# Reading a minibinder's interface with a bacterial Hpt domain

A tyrosine at the end of a glycine-rich stretch was the landmark of our site. Beside it lay exposed leucines and a cluster of charged side chains. The target was a bacterial Hpt domain-containing protein, and our starting point was a helical minibinder of 93 residues.

The target sequence: MLNQQTRRDPQPAISVQIDESLKDLIPGFLENRKKDVEKIRLALEQADFSVIQTLGHRMKGDGGGYGFDGIGEIGAALELAAARRDCESIHRQLAKLADYLDRIHITYVS

The starting binder: SIAEVHGAMYYYLKRSRKLKKQLKKALKKGDKKKARKALKEMIQLIEEVIKEEKAIRDQLEYEGEYDDAKQASLVIKFLYREKAKAEKELKKV

A model of the two together, with the target as the first chain:
Amino acid sequence: MLNQQTRRDPQPAISVQIDESLKDLIPGFLENRKKDVEKIRLALEQADFSVIQTLGHRMKGDGGGYGFDGIGEIGAALELAAARRDCESIHRQLAKLADYLDRIHITYVS
Amino acid sequence: SIAEVHGAMYYYLKRSRKLKKQLKKALKKGDKKKARKALKEMIQLIEEVIKEEKAIRDQLEYEGEYDDAKQASLVIKFLYREKAKAEKELKKV
Repeated sequence: MLNQQTRRDPQPAISVQIDESLKDLIPGFLENRKKDVEKIRLALEQADFSVIQTLGHRMKGDGGGYGFDGIGEIGAALELAAARRDCESIHRQLAKLADYLDRIHITYVS
Repeated sequence: SIAEVHGAMYYYLKRSRKLKKQLKKALKKGDKKKARKALKEMIQLIEEVIKEEKAIRDQLEYEGEYDDAKQASLVIKFLYREKAKAEKELKKV
């Protein structure tokens, strides 16, 4: 009943406010996180949990710092799941990461 | 490894936000002593983080992580601009 219209209407955005001073850093940071989605997918196929743990650790630190709390939280969960070799959790977190990156809407504030 | 601590910008952003609030409060009250202290602490923080970020960039290049190393270079450039802003403001206080 609403599927086509819901997809055409704006998806619920994840609103993120970022200090304007960081403006020049954000596009590259987010592009690298989009590349990380693919890196993690490939690493999981190869059972390379070390790569996933490293990438999760980096997201945890940098994501929260910039104001992307969702990236920071997903990074922390990825790091923990990789340490435990928990493939189901990694799949869930990877899907959440891709969705988050698709839905963020940034407002730069002074 | 040095890359294990990818929280240099996290540390910077947390600490600089606190210092910026202290500075803003001090300037509104005309408290030049506290304003100068906050600015000097900001400059020292930035210098520490630049050193850490350069080490992170070098390690990332060594590991072949060139996209992240390029981002680290942008971060370093940003930090030098922030240092220059703080130095300019310190001269006005």

Every structure and binding effect here was inferred by computation, and none was observed in an experiment. Each candidate was made from, and compared with, the best design so far, which I'll call the template. Mutations were always in the binder.

## Tyr66Phe

We began with the binder's own Tyr66, in helix 3, which had no steady contact with the target. Carrying Tyr66Phe, the binder formed a predicted interaction that matched the template's. Phenylalanine made no steady contact either, so the missing hydroxyl probably had no job at the interface.

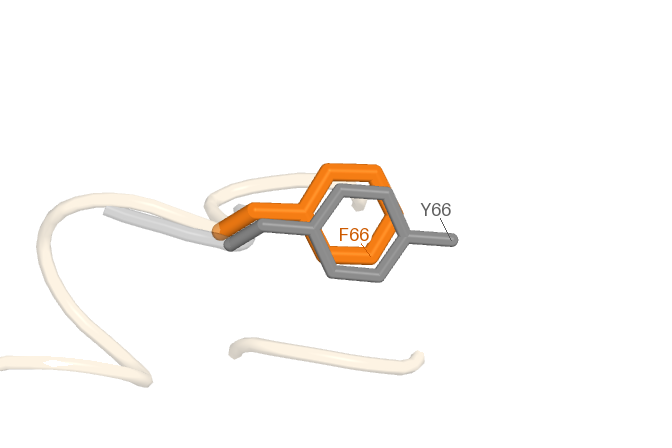
Tyr66Phe, with no target residue near enough to draw; close-ups show the old side chain in gray, the new in orange and target residues in blue. Only one of the repeated predictions is pictured each time, with dashes for its possible hydrogen bonds; the text counts only contacts that most of the models share.

## Leu74Arg

Leu74, also in helix 3, only grazed the target's Leu25. After Leu74Arg, the binder was expected to bind as before. Arginine brushed the target's Leu25 and Gly28, suggesting a position peripheral enough to accommodate a charge.

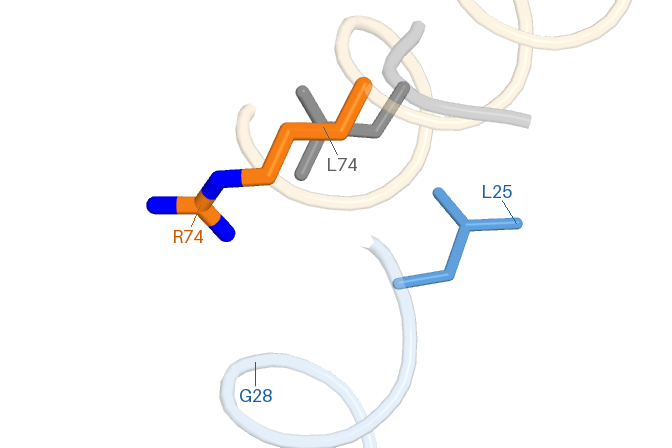
Leu74Arg beside the target's Leu25 and Gly28.

## Leu60Met

Leu60, in helix 2, made glancing contact with the target's Arg58. Now, when it came to Leu60Met, predicted binding stayed where it was. Methionine had no steady partner, but there had apparently been little to lose.

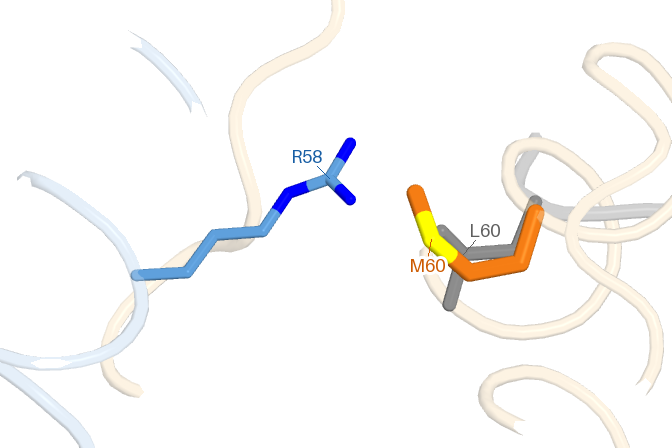
Leu60Met near the target's Arg58.

## Phe78Met

Phe78, in helix 3, rested against the target's Ser21, Leu22 and Leu25. For Phe78Met, the computed consequence for complex formation was no real difference.

Of those partners, methionine kept only Leu25. Elsewhere, the binder's Met9 and Leu13 lost packing around the target's tyrosine, while Leu13 and Arg17 reached the target's Asp19, and the binder's Glu65 met its Arg58. These shifts may have offset one another.

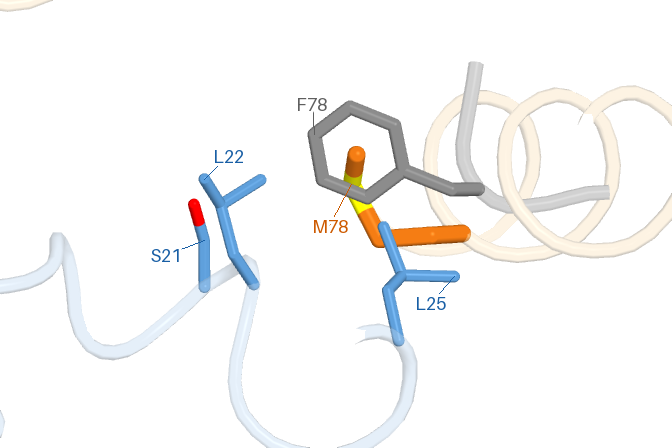
Phe78Met with the target's Ser21, Leu22 and Leu25.

## Leu13Arg

Leu13, in helix 1, lay against the target's Leu22, Gly65 and Tyr66. Leu13Arg came out as probably indistinguishable from the template in the model. Arginine traded that packing for a hydrogen bond to the backbone of the target's Gly64, and the binder's Gln71 gained one to the target's Tyr66. Polar contacts perhaps compensated for the hydrophobic ones.

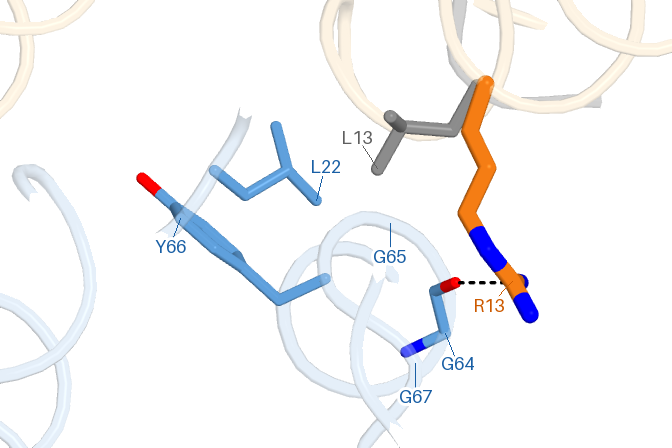
Leu13Arg among the target's Leu22, Gly64, Gly65 and Tyr66.

## Tyr10Leu + Asp67Tyr

Tyr10, in helix 1, covered the target's Gly64 and Gly65. Asp67, in helix 3, had a backbone hydrogen bond to the target's Asn32, plus packing and a salt bridge with its Lys35. With both mutations, the modelled interaction was about as strong as the template's.

Leucine settled against the target's Gly61, and tyrosine kept only the packing on Lys35. Neither original side chain seemed indispensable, though the pair could have hidden opposing effects.

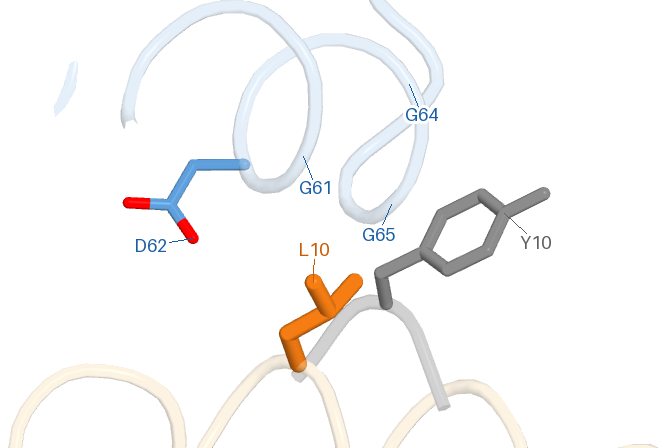
Tyr10Leu by the target's Gly61, Asp62, Gly64 and Gly65.

## His6Tyr + Asp67Ser

His6, in the binder's opening loop, leaned on the target's Arg58, while Asp67 held its Asn32 and Lys35. After His6Tyr + Asp67Ser, the binder was predicted to bind much as before. Tyrosine lay against the target's Thr54 and Arg58, and serine hydrogen-bonded to Asn32 and Lys35. Again the salt bridge looked replaceable, and we kept the template.

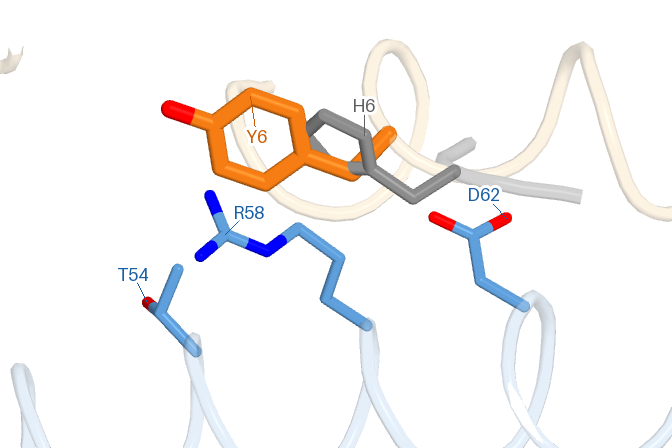
His6Tyr near the target's Thr54, Arg58 and Asp62.

## Phe78Pro + Arg81Ile

Phe78 covered the target's Ser21, Leu22 and Leu25, and Arg81, further along helix 3, formed a salt bridge with its Asp24. When it came to Phe78Pro + Arg81Ile, predicted binding got far worse.

No reliable bound arrangement emerged. Proline lacks the backbone hydrogen that a helix needs, and isoleucine cannot form a salt bridge. Either could have contributed, and we discarded the pair.

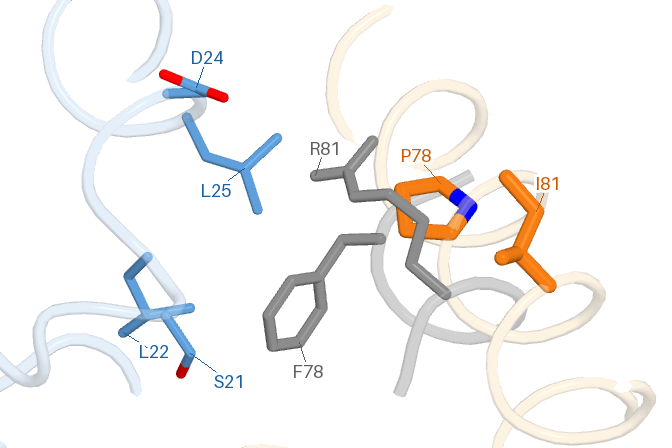
Phe78Pro + Arg81Ile with the target's Ser21, Leu22, Asp24 and Leu25.

## Leu13Ala + Gln71Arg

Leu13 touched the target's Leu22, Gly65 and Tyr66. Gln71, in helix 3, hydrogen-bonded to the backbone of the target's Leu25 and Phe29 and nestled against Gly28 and Phe29. The computed consequence of Leu13Ala + Gln71Arg was a large loss in complex formation.

The binder could not be placed with confidence. Alanine removed hydrophobic bulk, and arginine was perhaps too long for glutamine's niche, but we could not separate the two effects.

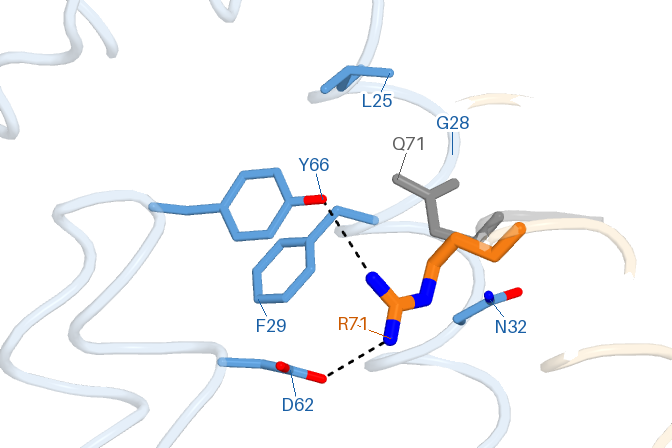
Gln71Arg among the target's Leu25, Gly28, Phe29, Asn32, Asp62 and Tyr66.

## Leu13Asn + Gln71Thr

This candidate changed the same positions, with Leu13 packed by the target's tyrosine and Gln71 bonded to the target's backbone. Leu13Asn + Gln71Thr was flagged as probably far looser than the template.

Asparagine hydrogen-bonded to the backbone of the target's Gly65, and threonine to its Asn32, but the original contacts were gone. Threonine was plausibly too short to do glutamine's job. Since position 13 had tolerated arginine, I suspected position 71, although Gln71 was never changed alone.

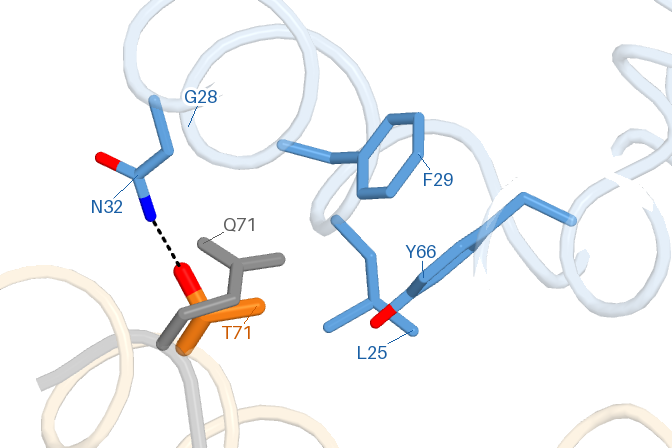
Gln71Thr with the target's Leu25, Gly28, Phe29, Asn32 and Tyr66.

## Glu4Gln

Glu4, in the opening loop, had no steady partner on the target. Carrying Glu4Gln, the binder matched the template in predicted strength. Glutamine found no partner either, and the binder's Leu13 slipped off the target's Gly65 without evident cost. The starting design remained our template.

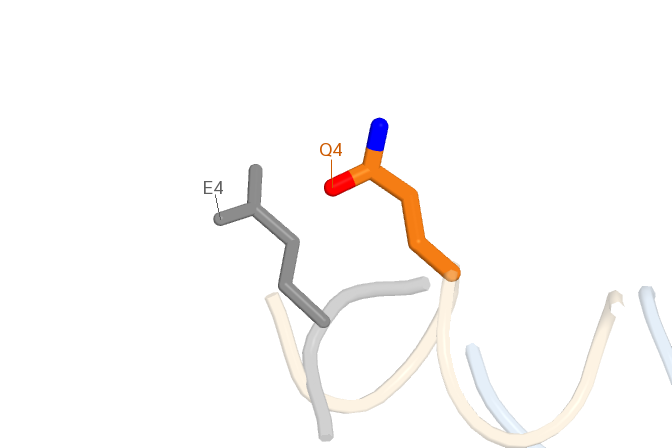
Glu4Gln, with the old binder overlaid on the new pose and no target residue close enough to draw.

## Glu53Tyr

Glu53, in helix 2, also made no lasting contact with the target. After Glu53Tyr, the binder was predicted to bind tighter, and this candidate became the template.

Yet tyrosine made no lasting contact itself. Instead, the binder's Met9 gained the target's Leu22 and Gly65, while Leu13 left Gly65 and Tyr66 and picked up Asp19. The mutation may have changed how the helices sat together, but the contacts did not establish a cause.

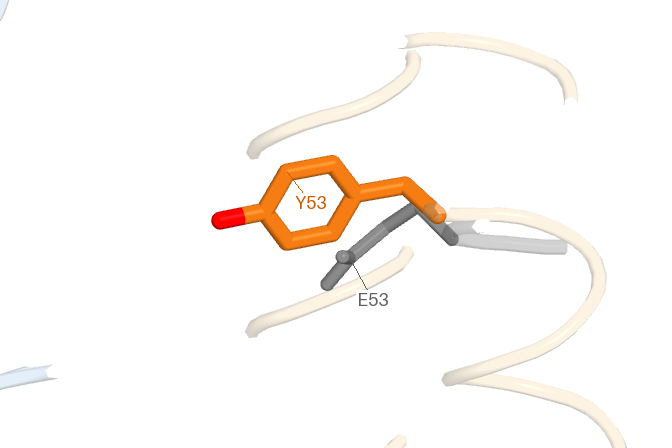
Glu53Tyr, with no target residue within drawing distance.

## Tyr66Phe, with Tyr53 in place

On the new template, the binder's Tyr66 still had no steady target contact. As for Tyr66Phe here, computed binding stayed where it was. Phenylalanine remained uninvolved, again suggesting that the hydroxyl mattered little.

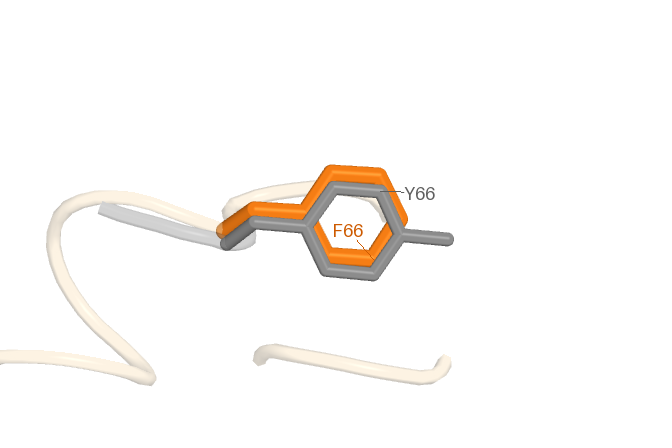
Tyr66Phe, with no target residue nearby to show.

## His6Asp + Leu74Ala

In this template, His6 lay against the target's His57 and Gly61, and Leu74 skimmed its Leu25. For His6Asp + Leu74Ala, the predicted effect on complex formation was a large loss.

Aspartate formed a salt bridge with the target's Arg33 but also sat close to its negatively charged Asp62. Alanine still skimmed Leu25. Repulsion and lost packing at position 6 offered a plausible explanation, though this candidate alone could not assign blame.

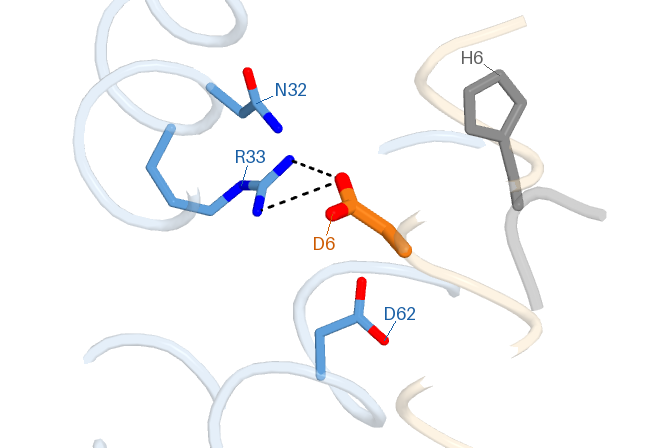
His6Asp near the target's Asn32, Arg33 and Asp62, with the old binder overlaid on the new pose.

## Leu13Phe

Leu13 now sat against the target's Asp19 and Leu22. Leu13Phe came out as probably looser than the template in the model. Phenylalanine kept only Asp19, and the binder's Met9 lost the target's Leu22 as well. Flexible arginine had been tolerated on the earlier template, so the rigid ring may simply have fitted poorly.

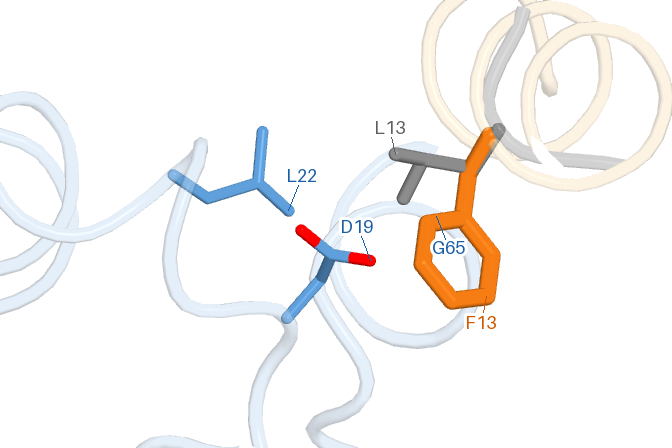
Leu13Phe by the target's Asp19, Leu22 and Gly65.

## Tyr66Phe + Leu74Ala

The binder's Tyr66 had no steady partner, and Leu74 only brushed the target's Leu25. Carrying both mutations, the binder formed a predicted interaction on a par with the template's. The contacts at both positions were unchanged. Alanine therefore looked tolerable at 74, which pointed to His6Asp as the likelier liability in the earlier pair.

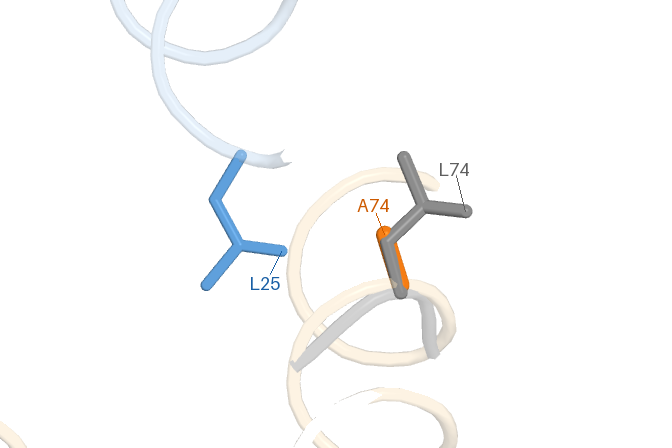
Leu74Ala beside the target's Leu25.

## Phe78Met, with Tyr53 in place

Phe78 still covered the target's Ser21, Leu22 and Leu25. After Phe78Met, the binder was expected to bind as before. Methionine again kept just Leu25, and the binder's Gln71 gained a hydrogen bond to the target's Tyr66. A flexible hydrophobic side chain seemed sufficient, but the template kept its phenylalanine.

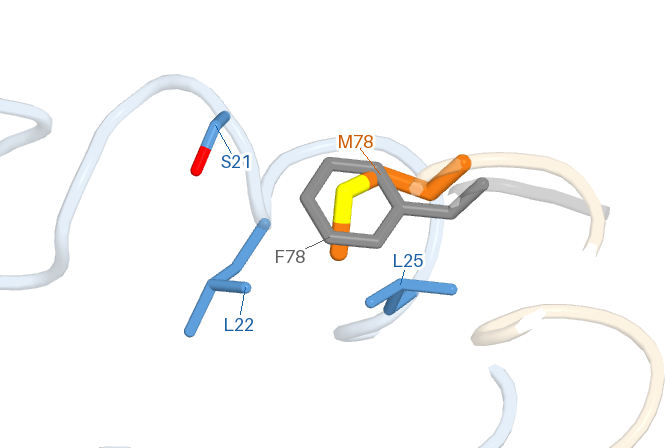
Phe78Met alongside the target's Ser21, Leu22 and Leu25.

## Asp68Asn

Asp68, in helix 3, hydrogen-bonded to the target's Asn32 and formed a salt bridge with its Arg33, while sitting near the like charge of its Asp36. Now, when it came to Asp68Asn, predicted binding got far worse.

Asparagine kept the hydrogen bond but lost the salt bridge. Helix 1 also gave up contacts, Met9 with the target's Gly65, and Leu13 and Arg17 with its Asp19. Because the side chain's shape scarcely changed, the likely lesson was that attraction to Arg33 outweighed repulsion from Asp36.

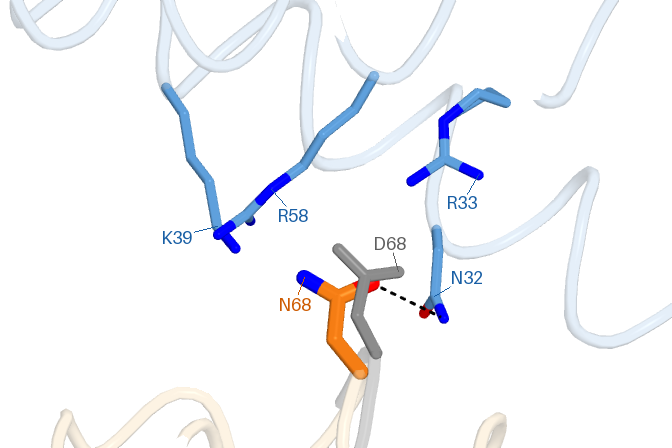
Asp68Asn among the target's Asn32, Arg33, Lys39 and Arg58.

## Gly7Asn + Leu74Ala

Gly7, in the opening loop, had no steady target contact, and Leu74 grazed the target's Leu25. The computed consequence of Gly7Asn + Leu74Ala was a gain in complex formation, and both mutations were carried forward.

Asparagine lay against the target's Gly61 and hydrogen-bonded to its backbone and to Asp62, while alanine still grazed Leu25. The binder's Glu65 gained a salt bridge with the target's Arg58, Gln71 bonded to the target's Tyr66, and Tyr10 left Gly65. Asparagine was the likelier contributor, since Leu74Ala had looked neutral alongside Tyr66Phe, but it was never tested alone.

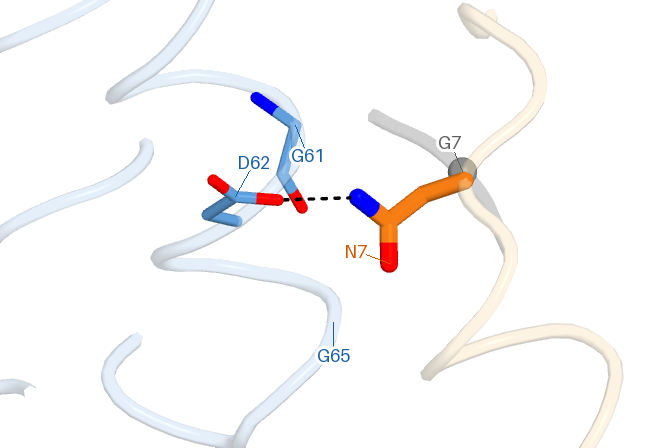
Gly7Asn with the target's Gly61, Asp62 and Gly65.

## What this target wanted from a binder

The best design carried Gly7Asn + Glu53Tyr + Leu74Ala. It was predicted to bind better than the starting design, with a confidently modelled interface.

Its sequence: SIAEVHNAMYYYLKRSRKLKKQLKKALKKGDKKKARKALKEMIQLIEEVIKEYKAIRDQLEYEGEYDDAKQASAVIKFLYREKAKAEKELKKV

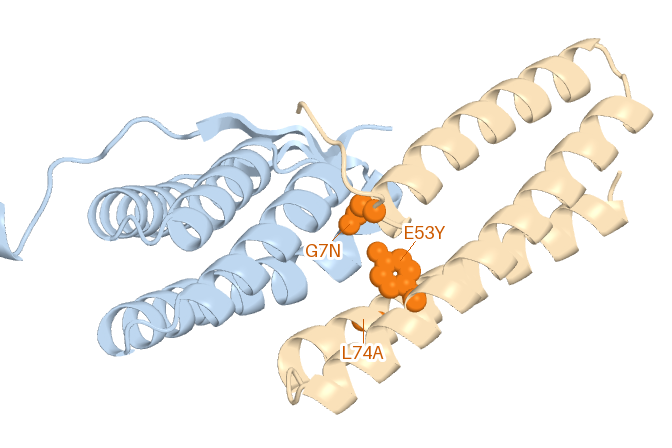
The whole final complex, with the target in pale blue, the binder in pale orange and the side chains that differ from the start as orange spheres.

So what did the predictions favor? The clearest preference was a negative charge at binder position 68, facing the target's Arg33. Nearby, they supported keeping Gln71, whose amide reached the target's backbone at Leu25 and Phe29, although that evidence came from paired mutations. The binder's Glu63, Glu65 and Asp67 added salt bridges to the target's Arg58, Lys39 and Lys35, with position 67 appearing replaceable.

Over the target's Leu22 and Leu25, the models placed hydrophobic side chains: the binder's Met9, Leu13, Val75, and phenylalanine or methionine at 78. Beside the target's Gly61 and Asp62, they favored a design with a neutral hydrogen-bonding amide at position 7. They also preferred tyrosine at 53, for reasons that remained unclear, and were largely indifferent to the changes tried at binder positions 4, 60, 66 and 74.

The predictions argued against neutralizing Asp68 or putting phenylalanine at 13. With the caution due to paired mutations, they also argued against replacing Leu13 and Gln71 together, introducing proline at 78 while removing Arg81, and placing an acidic residue at position 6, next to the target's Asp62.